# Antibody Fv variants against a Clonostachys RidA family protein

The target is a RidA family protein from Clonostachys, or a domain of it: MPAFTRIHSDKLANFSFSHGAVIHPNAQTIVLAGKVGSIDLKGTMAATFEEQVAATFKNIEIALAEVGATPKDIVHMRYYVTDVQLESRDMVAFRKIRTDFLGRFPGAAPAGTVISVLAADPEILFEVDVIAAIPAQSKL

The starting Fv, with each chain numbered sequentially, is: VH: QVQLQESGPGLVKPSQTLSLTCSFSGFSLDSGNHGVGWIRQPSGKGLEWLAYINWDDRTFYNPSLKSRLTISKDTSKNQVSLKITSVTAADTAVYFCARILDFIFEYWGQGTLVTVSS VL: DIQMTQSTSSLSASVGDRVTITCRASQRIRSAVAWYQQKPGKAVKLLIYYALYLQSGVPSRFSGSGSGTDYTLTISSLQQEDFATYFCQQAFLLPLTFGQGTKLEIK

Modelled complex:
């Protein structure tokens, strides 16, 4: 029994990502704190935007694993990118790194939102909110 | 090694249904993030995307031909099929299948010529 | 629908030349562009994706550039095996659309 079902429509402009998902009543919903590109337990940020993107996705994978989930279970990702032009090399690199990451996990096709923001902390170049869902655990 | 190969009838009469099969290896359509799509090329002309089907059974069609197209898959055979109804001479083309990811056609077959002639 | 225009249908060049092939989209496509090489009787080959990235196994003499509506494929030093037809494709929005192609011929 799937935890969620993805939304499709011929009445919408169709980009490469899904339009959304319906989380079913008996699913366990997972909501992560914003994940950033820290590379160690001290919270050291990776040096470059590309390195922070990769580290952020690794940290999402680690967090999901703590509750028995993988990126295939992600319903929605909201990406916060700081002070980056939409067609810059950094944004192209972000798209490639995301595609490679999701491609490691069969069935991973989250809905997504990309937002350009002003940094409150200049070391944080990339942050992601995650909503995921897994099937309800059998108690018997 | 990802490989795709088209097979088709070669010759089809006007008003009939054209049926094409893409056989592929090196990946699966029931457990990845990939799809398989169809592209055609009339002689001496450009490429026209027709349809694709994803791992999750979603199908997408070029609106210009949507009412005439049906794409389907058989994941147990690693095959994707395309049917085009009510064909005319305008449907004469080389037909390619290709693996698609994020709207990029990564690997293509060699193509199969279909001629619509009475 | 997004139209992709390759204004040059045929281009003559010699081995060793630097060649550029251009493609214009009818609207901004945010670098969602692929380039393909087609030779008669062979499978079409992906060269470049996301405007900039070289597909695995493609020689480094191929490169891509551009932004907004204008995109370019460059071959830095033309080889005998590079004589082919080249297509751009927008990967931004359905329906997926291709340029008309540019045939690169021996001068």
């Amino acid at each position: 029994m799937p935890a969620f079902t993805r939304i499709h429509s011929d009445k919408l402009a169709n980009f490469s990502f899904s339009h959304g998902a319906v989380i079913h009543p008996n699913a366990q919903t997972i909501v992560l704190a914003g994940k950033v590109g820290s590379i160690d337990l001290k919270g050291t940020m990776a040096a470059t935007f590309e390195e922070q993107v990769a580290a952020t996705f690794k940290n999402i994978e680690i967090a999901l694993a703590e509750v028995g989930a993988t990126p295939k279970d992600i319903v929605h990702m909201r990406y916060y990118v700081t002070d980056v032009q939409l067609e810059s090399r950094d944004m192209v690199a972000f798209r490639k790194i995301r595609t490679d990451f999701l491609g490691r996990f069969p069935g991973a096709a989250p809905a997504g939102t990309v937002i350009s923001v002003l940094a409150a902390d200049p070391e944080i170049l990339f942050e992601v909110d995650v909503i995921a869902a897994i099937p309800a655990q059998s108690k018997l | 090694q990802v490989q795709l190969q088209e097979s088709g009838p070669g010759l089809v009469k006007p008003s009939q249904t054209l049926s094409l099969t893409c056989s592929f290896s090196g990946f699966s359509l029931d457990s990845g993030n990939h799809g398989v799509g169809w592209i055609r090329q009339p002689s001496g002309k450009g490429l026209e995307w027709l349809a694709y089907i994803n791992w999750d059974d979603r199908t997408f069609y070029n609106p210009s031909l949507k009412s005439r197209l049906t794409i389907s898959k058989d994941t147990s055979k690693n095959q994707v099929s395309l049917k085009i109804t009510s064909v005319t001479a305008a449907d004469t083309a080389v037909y390619f299948c290709a693996r698609i990811l994020d709207f990029i056609f990564e690997y293509w077959g060699q193509g199969t010529l279909v001629t619509v002639s009475s | 629908d997004i139209q992709m225009t390759q204004s040059t249908s045929s281009l003559s060049a010699s081995v060793g030349d630097r060649v550029t092939i251009t493609c214009r989209a009818s609207q901004r496509i945010r670098s969602a562009v692929a380039w393909y090489q087609q030779k008669p009787g062979k499978a079409v080959k992906l060269l470049i994706y996301y405007a900039l990235y070289l597909q695995s196994g493609v020689p480094s003499r191929f490169s891509g550039s551009g932004s907004g509506t204008d995109y370019t494929l460059t071959i830095s030093s033309l080889q005998q095996e590079d004589f082919a037809t080249y297509f751009c494709q927008q990967a931004f929005l359905l329906p997926l659309t291709f340029g008309q192609g540019t045939k690169l011929e021996i001068k």

All structures and changes in binding are computational predictions, not measurements.

## 1. Heavy F103W and light F92L

Heavy F103W enlarges a CDR-H3 ring that rests against target N14, F15 and S16, while light F92L replaces a CDR-L3 ring that also meets target F15. The variant is predicted to be affinity-lowering, and the starting design remains the template.

No reliable binding pose emerges. Tryptophan may be too bulky for this site, although the effects of the two mutations are not separated.

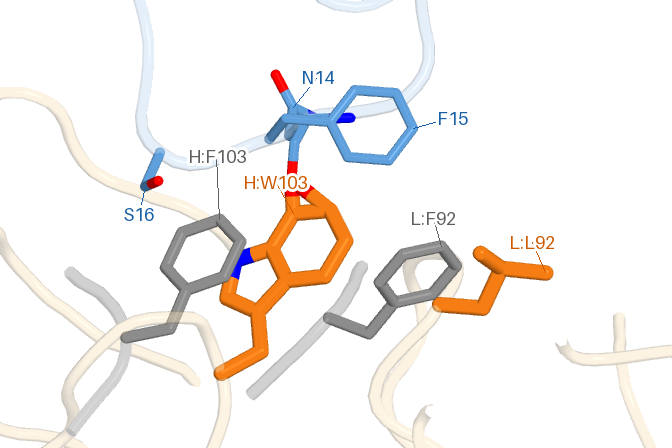
Heavy F103W and light F92L beside target N14, F15 and S16, with old side chains in gray, new ones in orange and target residues in blue. Dashes in these pictures mark polar contacts in a single prediction; the text goes by what most predictions agree on, which may be fewer bonds.

## 2. Light S31N and F92V

Light S31N lengthens a CDR-L1 residue that grazes target E87, V92 and R95, and light F92V shortens the side chain against target F15. Together they push predicted binding downward, so neither is kept.

The complex cannot be modelled with confidence. A short, branched valine might fail to reach target F15, or asparagine might crowd the neighboring surface.

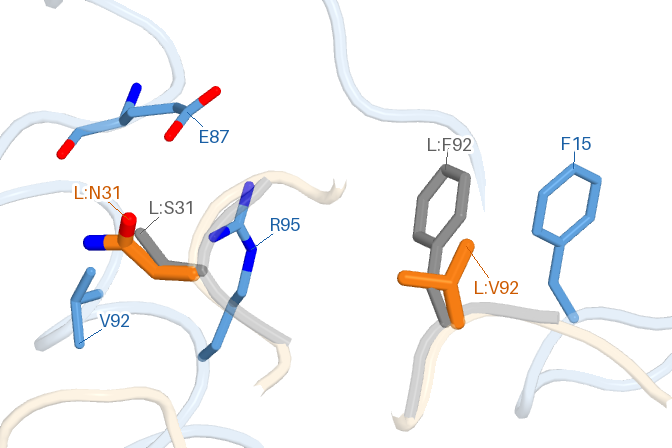
Light S31N and F92V, overlaid on the template's pose, with target F15, E87, V92 and R95.

## 3. Light F92W and L93F

Light F92W and L93F enlarge adjacent CDR-L3 residues, of which the first contacts target F15 and the second target A13, N14 and F15. Carrying both, the Fv is predicted to bind about as well as the template, which is retained.

Both new rings lie against target F15. Light position 93 loses target A13 and N14, while heavy D102 gains packing against target S16 and T99. These changes may offset each other.

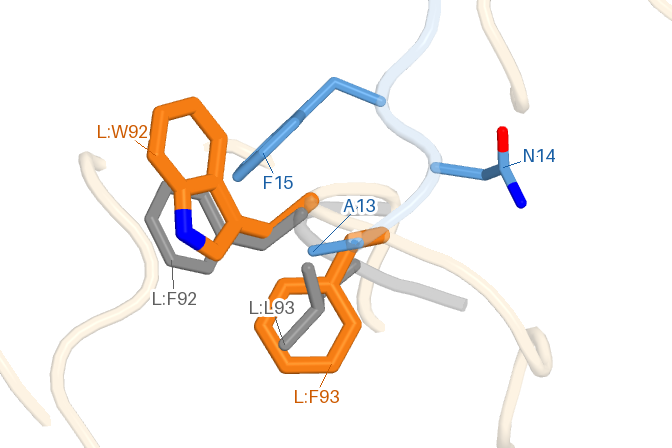
Light F92W and L93F beside target A13, N14 and F15.

## 4. Heavy F103L and light L93A

Heavy F103L removes the ring against target N14, F15 and S16, and light L93A trims the side chain against target A13, N14 and F15. Under these mutations, the interface is expected to weaken, and the template stands.

The variant's placement is uncertain. Both substitutions reduce the nonpolar surface available to target F15, which plausibly accounts for the loss.

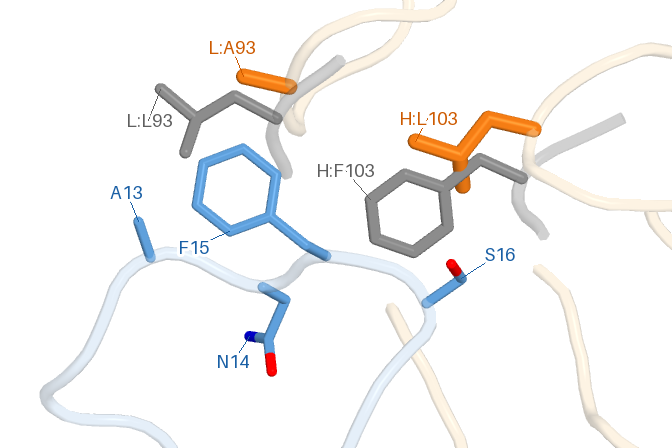
Heavy F103L and light L93A with target A13, N14, F15 and S16.

## 5. Light Y53N and F92M

Light Y53N replaces a CDR-L2 tyrosine that lies across target V92 and K96 and hydrogen-bonds to the backbone of target A93. Light F92M exchanges the ring at target F15 for a flexible chain. The prediction classes this variant as affinity-lowering, and it is set aside.

No dependable pose is obtained. Asparagine is probably too small and polar to cover the valine and the lysine's hydrocarbon stem, though methionine may also contribute.

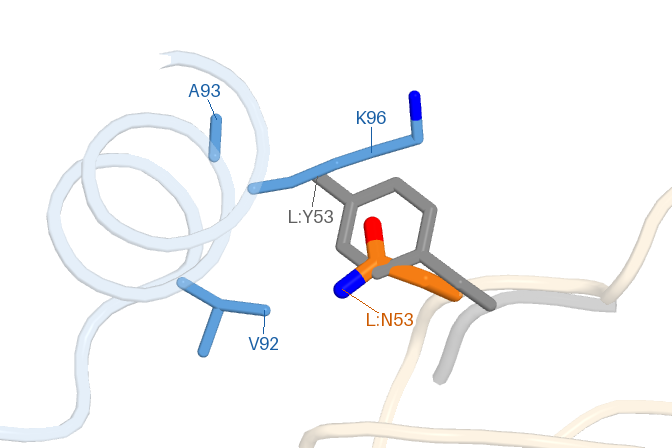
Light Y53N beside target V92, A93 and K96.

## 6. Heavy N33D and light L52I

Heavy N33D places a charge on a CDR-H1 residue that hydrogen-bonds to the target backbone at L102, G107 and A108. Light L52I reshapes a contact with target V92. The pair drives computed binding down, leaving the template unchanged.

The new contacts cannot be assigned confidently. An asparagine side chain can donate hydrogen bonds to backbone carbonyls, whereas charged aspartate cannot, which offers a likely but unisolated cause.

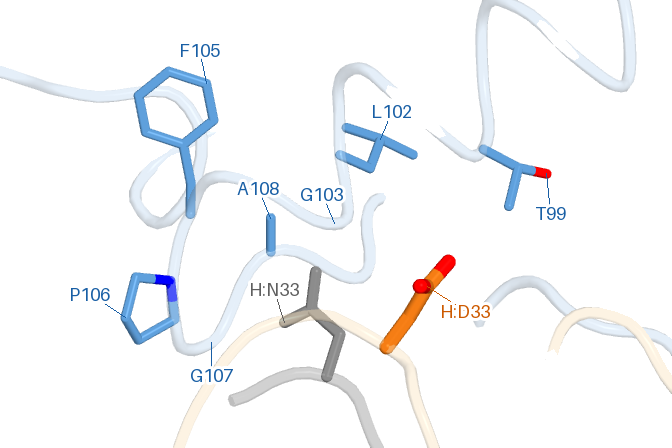
Heavy N33D among target residues including L102, G103, G107 and A108.

## 7. Heavy D56E and light R30Q

Heavy D56E extends a CDR-H2 residue with no stable target contact. Light R30Q neutralizes a CDR-L1 residue that leans on target E87 and has a backbone hydrogen bond to target R95. With both, the Fv forms a stronger predicted interaction than the template and replaces it.

Heavy E56 makes a salt bridge with target R6, presumably because the added methylene extends its reach. Light Q30 has backbone hydrogen bonds to target E87 and R95, while light R28 loses its salt bridge to target E87. Either mutation could supply the gain.

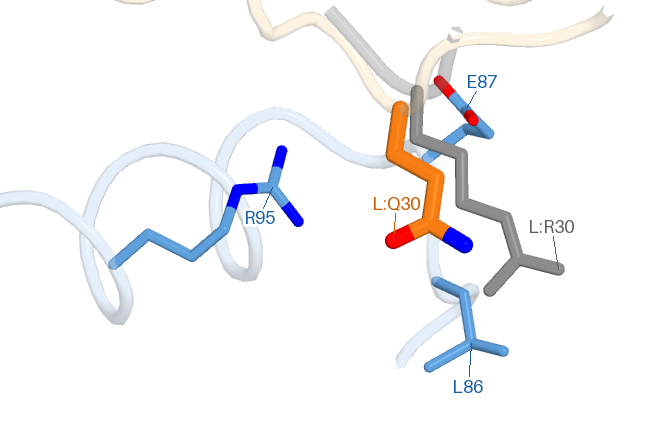
Light R30Q beside target L86, E87 and R95.

## 8. Heavy S31D and N33D, and light L93P

Heavy S31D and N33D add acids where serine brushes target P106 and asparagine bonds to the backbone of target L102 and G107. Light L93P alters a contact with target F15. Under these mutations, the modelled interface becomes far weaker, and variant 7 remains the template.

No credible pose results. Heavy N33D again accompanies a loss, consistent with a need for a hydrogen-bond donor. A second nearby acid, or a proline constraining CDR-L3, may compound the effect.

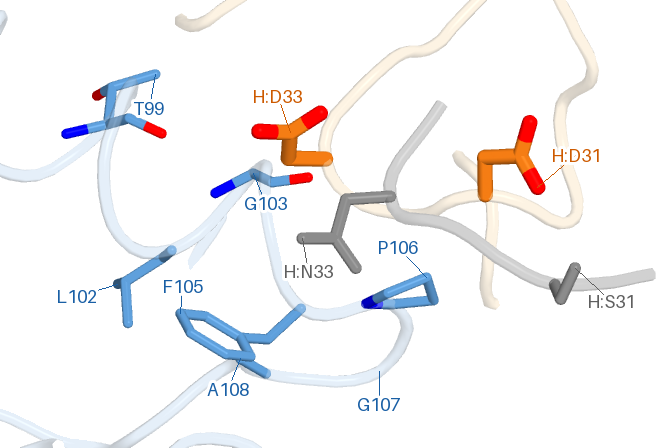
Heavy S31D and N33D near target L102, P106, G107 and A108.

## 9. Heavy R58V and light F92L

Heavy R58V replaces a CDR-H2 arginine that packs against and hydrogen-bonds to target H8 and forms a salt bridge with target D10. Light F92L makes the contact with target F15 aliphatic. The variant is predicted to be affinity-enhancing and becomes the template.

Heavy V58 still touches target H8, and light L92 still touches target F15. The contacts alone do not explain the gain, since polar bonds are lost; a compact valine may cost less to immobilize and desolvate than arginine. Because light F92L is tolerated here, heavy F103W becomes the likelier liability in variant 1.

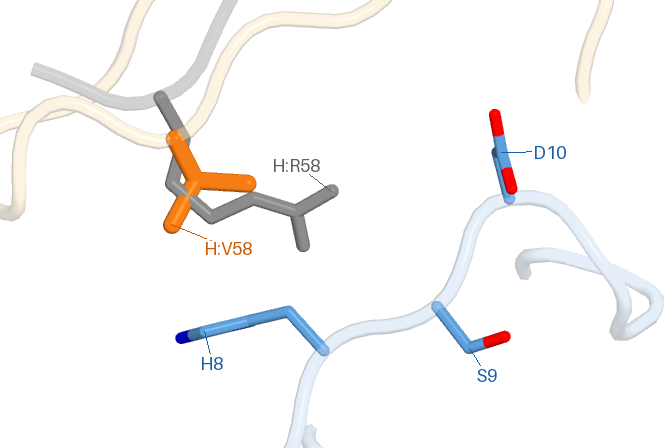
Heavy R58V beside target H8, S9 and D10.

## 10. Heavy E56D and F60W, and light Y53K

Heavy E56D shortens the acid that pairs with target R6 and hydrogen-bonds to target H8. Heavy F60W enlarges a ring against target N14, and light Y53K replaces the ring over target V92 and K96. The combination pushes predicted binding sharply downward and is discarded.

The Fv has no well-defined placement. The shorter acid may miss target R6, lysine may be repelled by target K96, and tryptophan may crowd target N14.

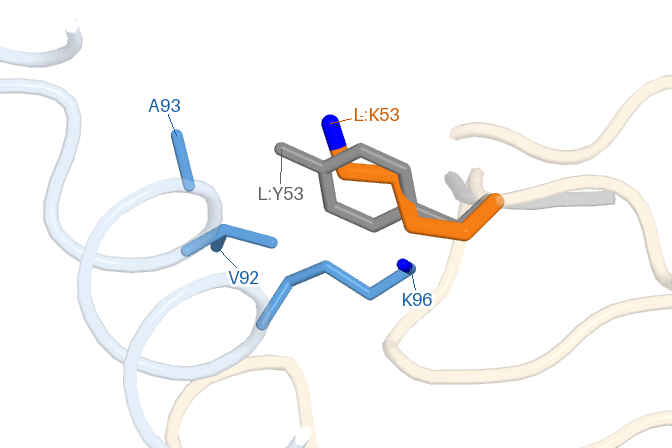
Light Y53K with target V92, A93 and K96.

## 11. Heavy F60L and light Y50R

Heavy F60L removes the ring against target N14. Light Y50R replaces a CDR-L2 tyrosine that lies along target K96 and hydrogen-bonds to target T99. Carrying these mutations, the Fv is expected to bind far more weakly than the template, which remains variant 9.

Without a trustworthy pose, the cause is tentative. Arginine would bring positive charge close to target R95 and K96, and leucine may cover target N14 less well.

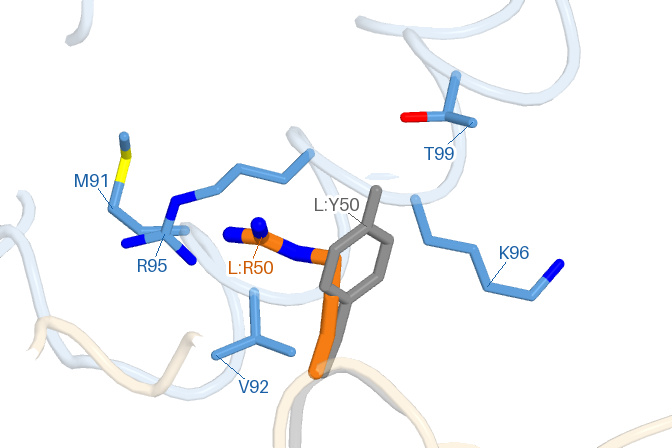
Light Y50R, overlaid on the template's pose, with target M91, V92, R95, K96 and T99.

## 12. Heavy F103D and light Q30F

Heavy F103D puts an acid in place of the ring against target N14, F15 and S16. Light Q30F introduces a ring at a position with a backbone hydrogen bond to target R95. Under this pair, the interface is predicted to weaken, and the template is kept.

Heavy D103 hydrogen-bonds to target N14 but gives up the ring's packing. Light F30 keeps the backbone bond and contacts target F15, L86 and E87. Light Y53 and L92 gain bonds to the backbone of target V92 and N14, respectively. However, heavy D102 loses its bond to target T99, light Y50 its packing on target K96, and light L93 its contact with target F15. The additions apparently cannot compensate for the disruption around CDR-H3.

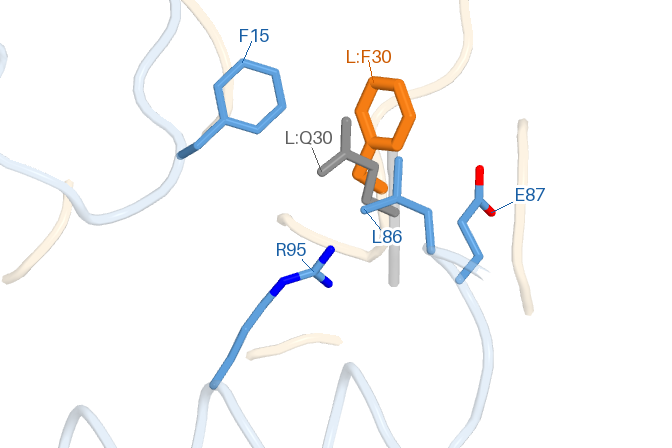
Light Q30F beside target F15, L86, E87 and R95.

## 13. Heavy V58P, and light L52I and L93I

Heavy V58P, light L52I and light L93I reshape nonpolar residues that touch target H8, V92 and F15, respectively. The variant is computed to be affinity-enhancing, and all three mutations enter the template.

Each new residue keeps the same partner. Elsewhere, heavy N33 gains packing and a backbone-to-backbone hydrogen bond with target G103, and heavy E56 meets target G107. Heavy G32 loses its backbone bond to target G107, while heavy W55 and F103 lose contact with target A109 and N14, respectively. Proline may stiffen CDR-H2 and help reseat the heavy chain, but these exchanges do not clearly explain the gain.

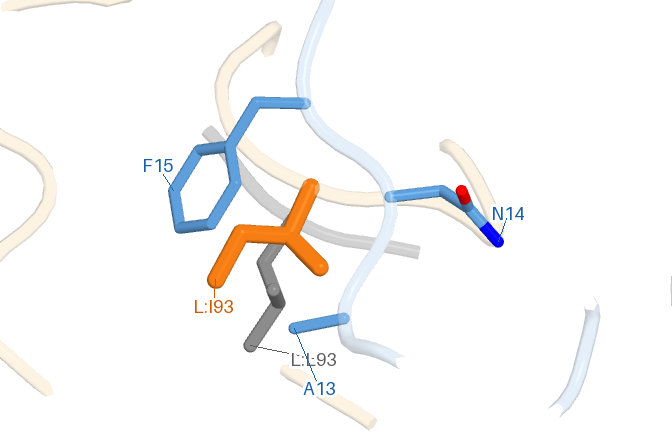
Light L93I beside target A13, N14 and F15.

## 14. Heavy S31E and light Y50L

Heavy S31E places an acid where serine skims target R104 and P106. Light Y50L replaces the tyrosine that contacts target K96 and hydrogen-bonds to target T99. The pair pushes predicted binding upward and is carried forward.

Light L50 gives up the hydrogen bond but rests against both target R95 and K96, probably along their hydrocarbon stems. Heavy E31 remains in only marginal contact, though longer-range attraction to target R104 may help. Neither contribution is isolated.

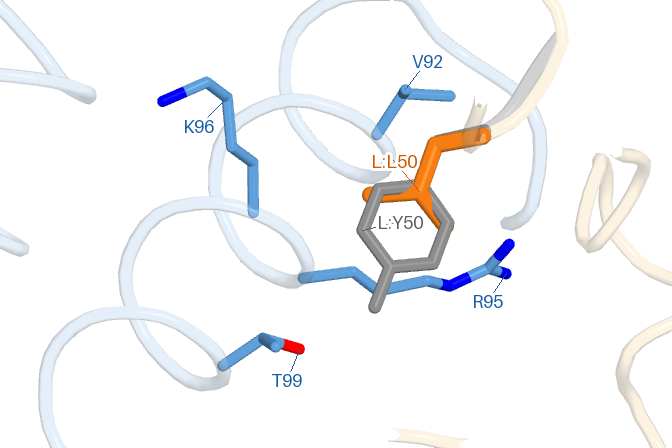
Light Y50L beside target V92, R95, K96 and T99.

## Final design and target preferences

Variant 14 is the best design overall, with a confidently modelled interface and far better predicted binding than the start. It carries heavy S31E, D56E and R58P, and light R30Q, Y50L, L52I, F92L and L93I.

Its sequence is: VH: QVQLQESGPGLVKPSQTLSLTCSFSGFSLDEGNHGVGWIRQPSGKGLEWLAYINWEDPTFYNPSLKSRLTISKDTSKNQVSLKITSVTAADTAVYFCARILDFIFEYWGQGTLVTVSS VL: DIQMTQSTSSLSASVGDRVTITCRASQRIQSAVAWYQQKPGKAVKLLIYLAIYLQSGVPSRFSGSGSGTDYTLTISSLQQEDFATYFCQQALILPLTFGQGTKLEIK

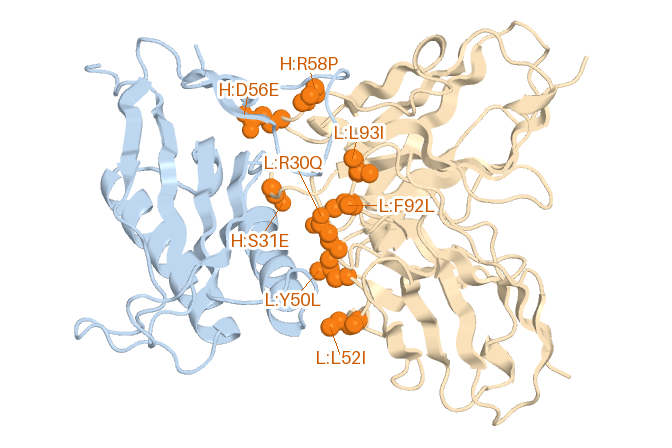
The final complex, with the target in pale blue, the Fv in pale orange and side chains that differ from the start as orange spheres.

Because every variant combines mutations, preferences at single positions are inferences. Around target F15, the predictions favor a nonpolar cluster: phenylalanine at heavy 103, with medium-sized aliphatic residues sufficient at light 92 and 93. Light L94 adds a backbone hydrogen bond to target N14.

Along the target helix bearing V92, R95, K96 and T99, they favor uncharged packing from light L50, I52 and Y53. Heavy L101 and D102 also engage target T99, and light S31, G68 and Y71 hydrogen-bond to nearby target E87.

At the target backbone around G103, G107 and A108, they favor the neutral amide of heavy N33. Glutamate is favored at heavy 56, where it first reaches target R6, although its final contact is with target G107. A compact residue suits heavy 58 against target H8, while heavy K66 pairs with target D10.

The predictions disfavor variants with aspartate at heavy 33, positive charge at light 50 or 53, or any tested replacement of heavy F103 or F60. The same holds for asparagine at light 53 and for alanine or proline at light 93, while larger rings at light 92 and 93 bring no clear predicted benefit.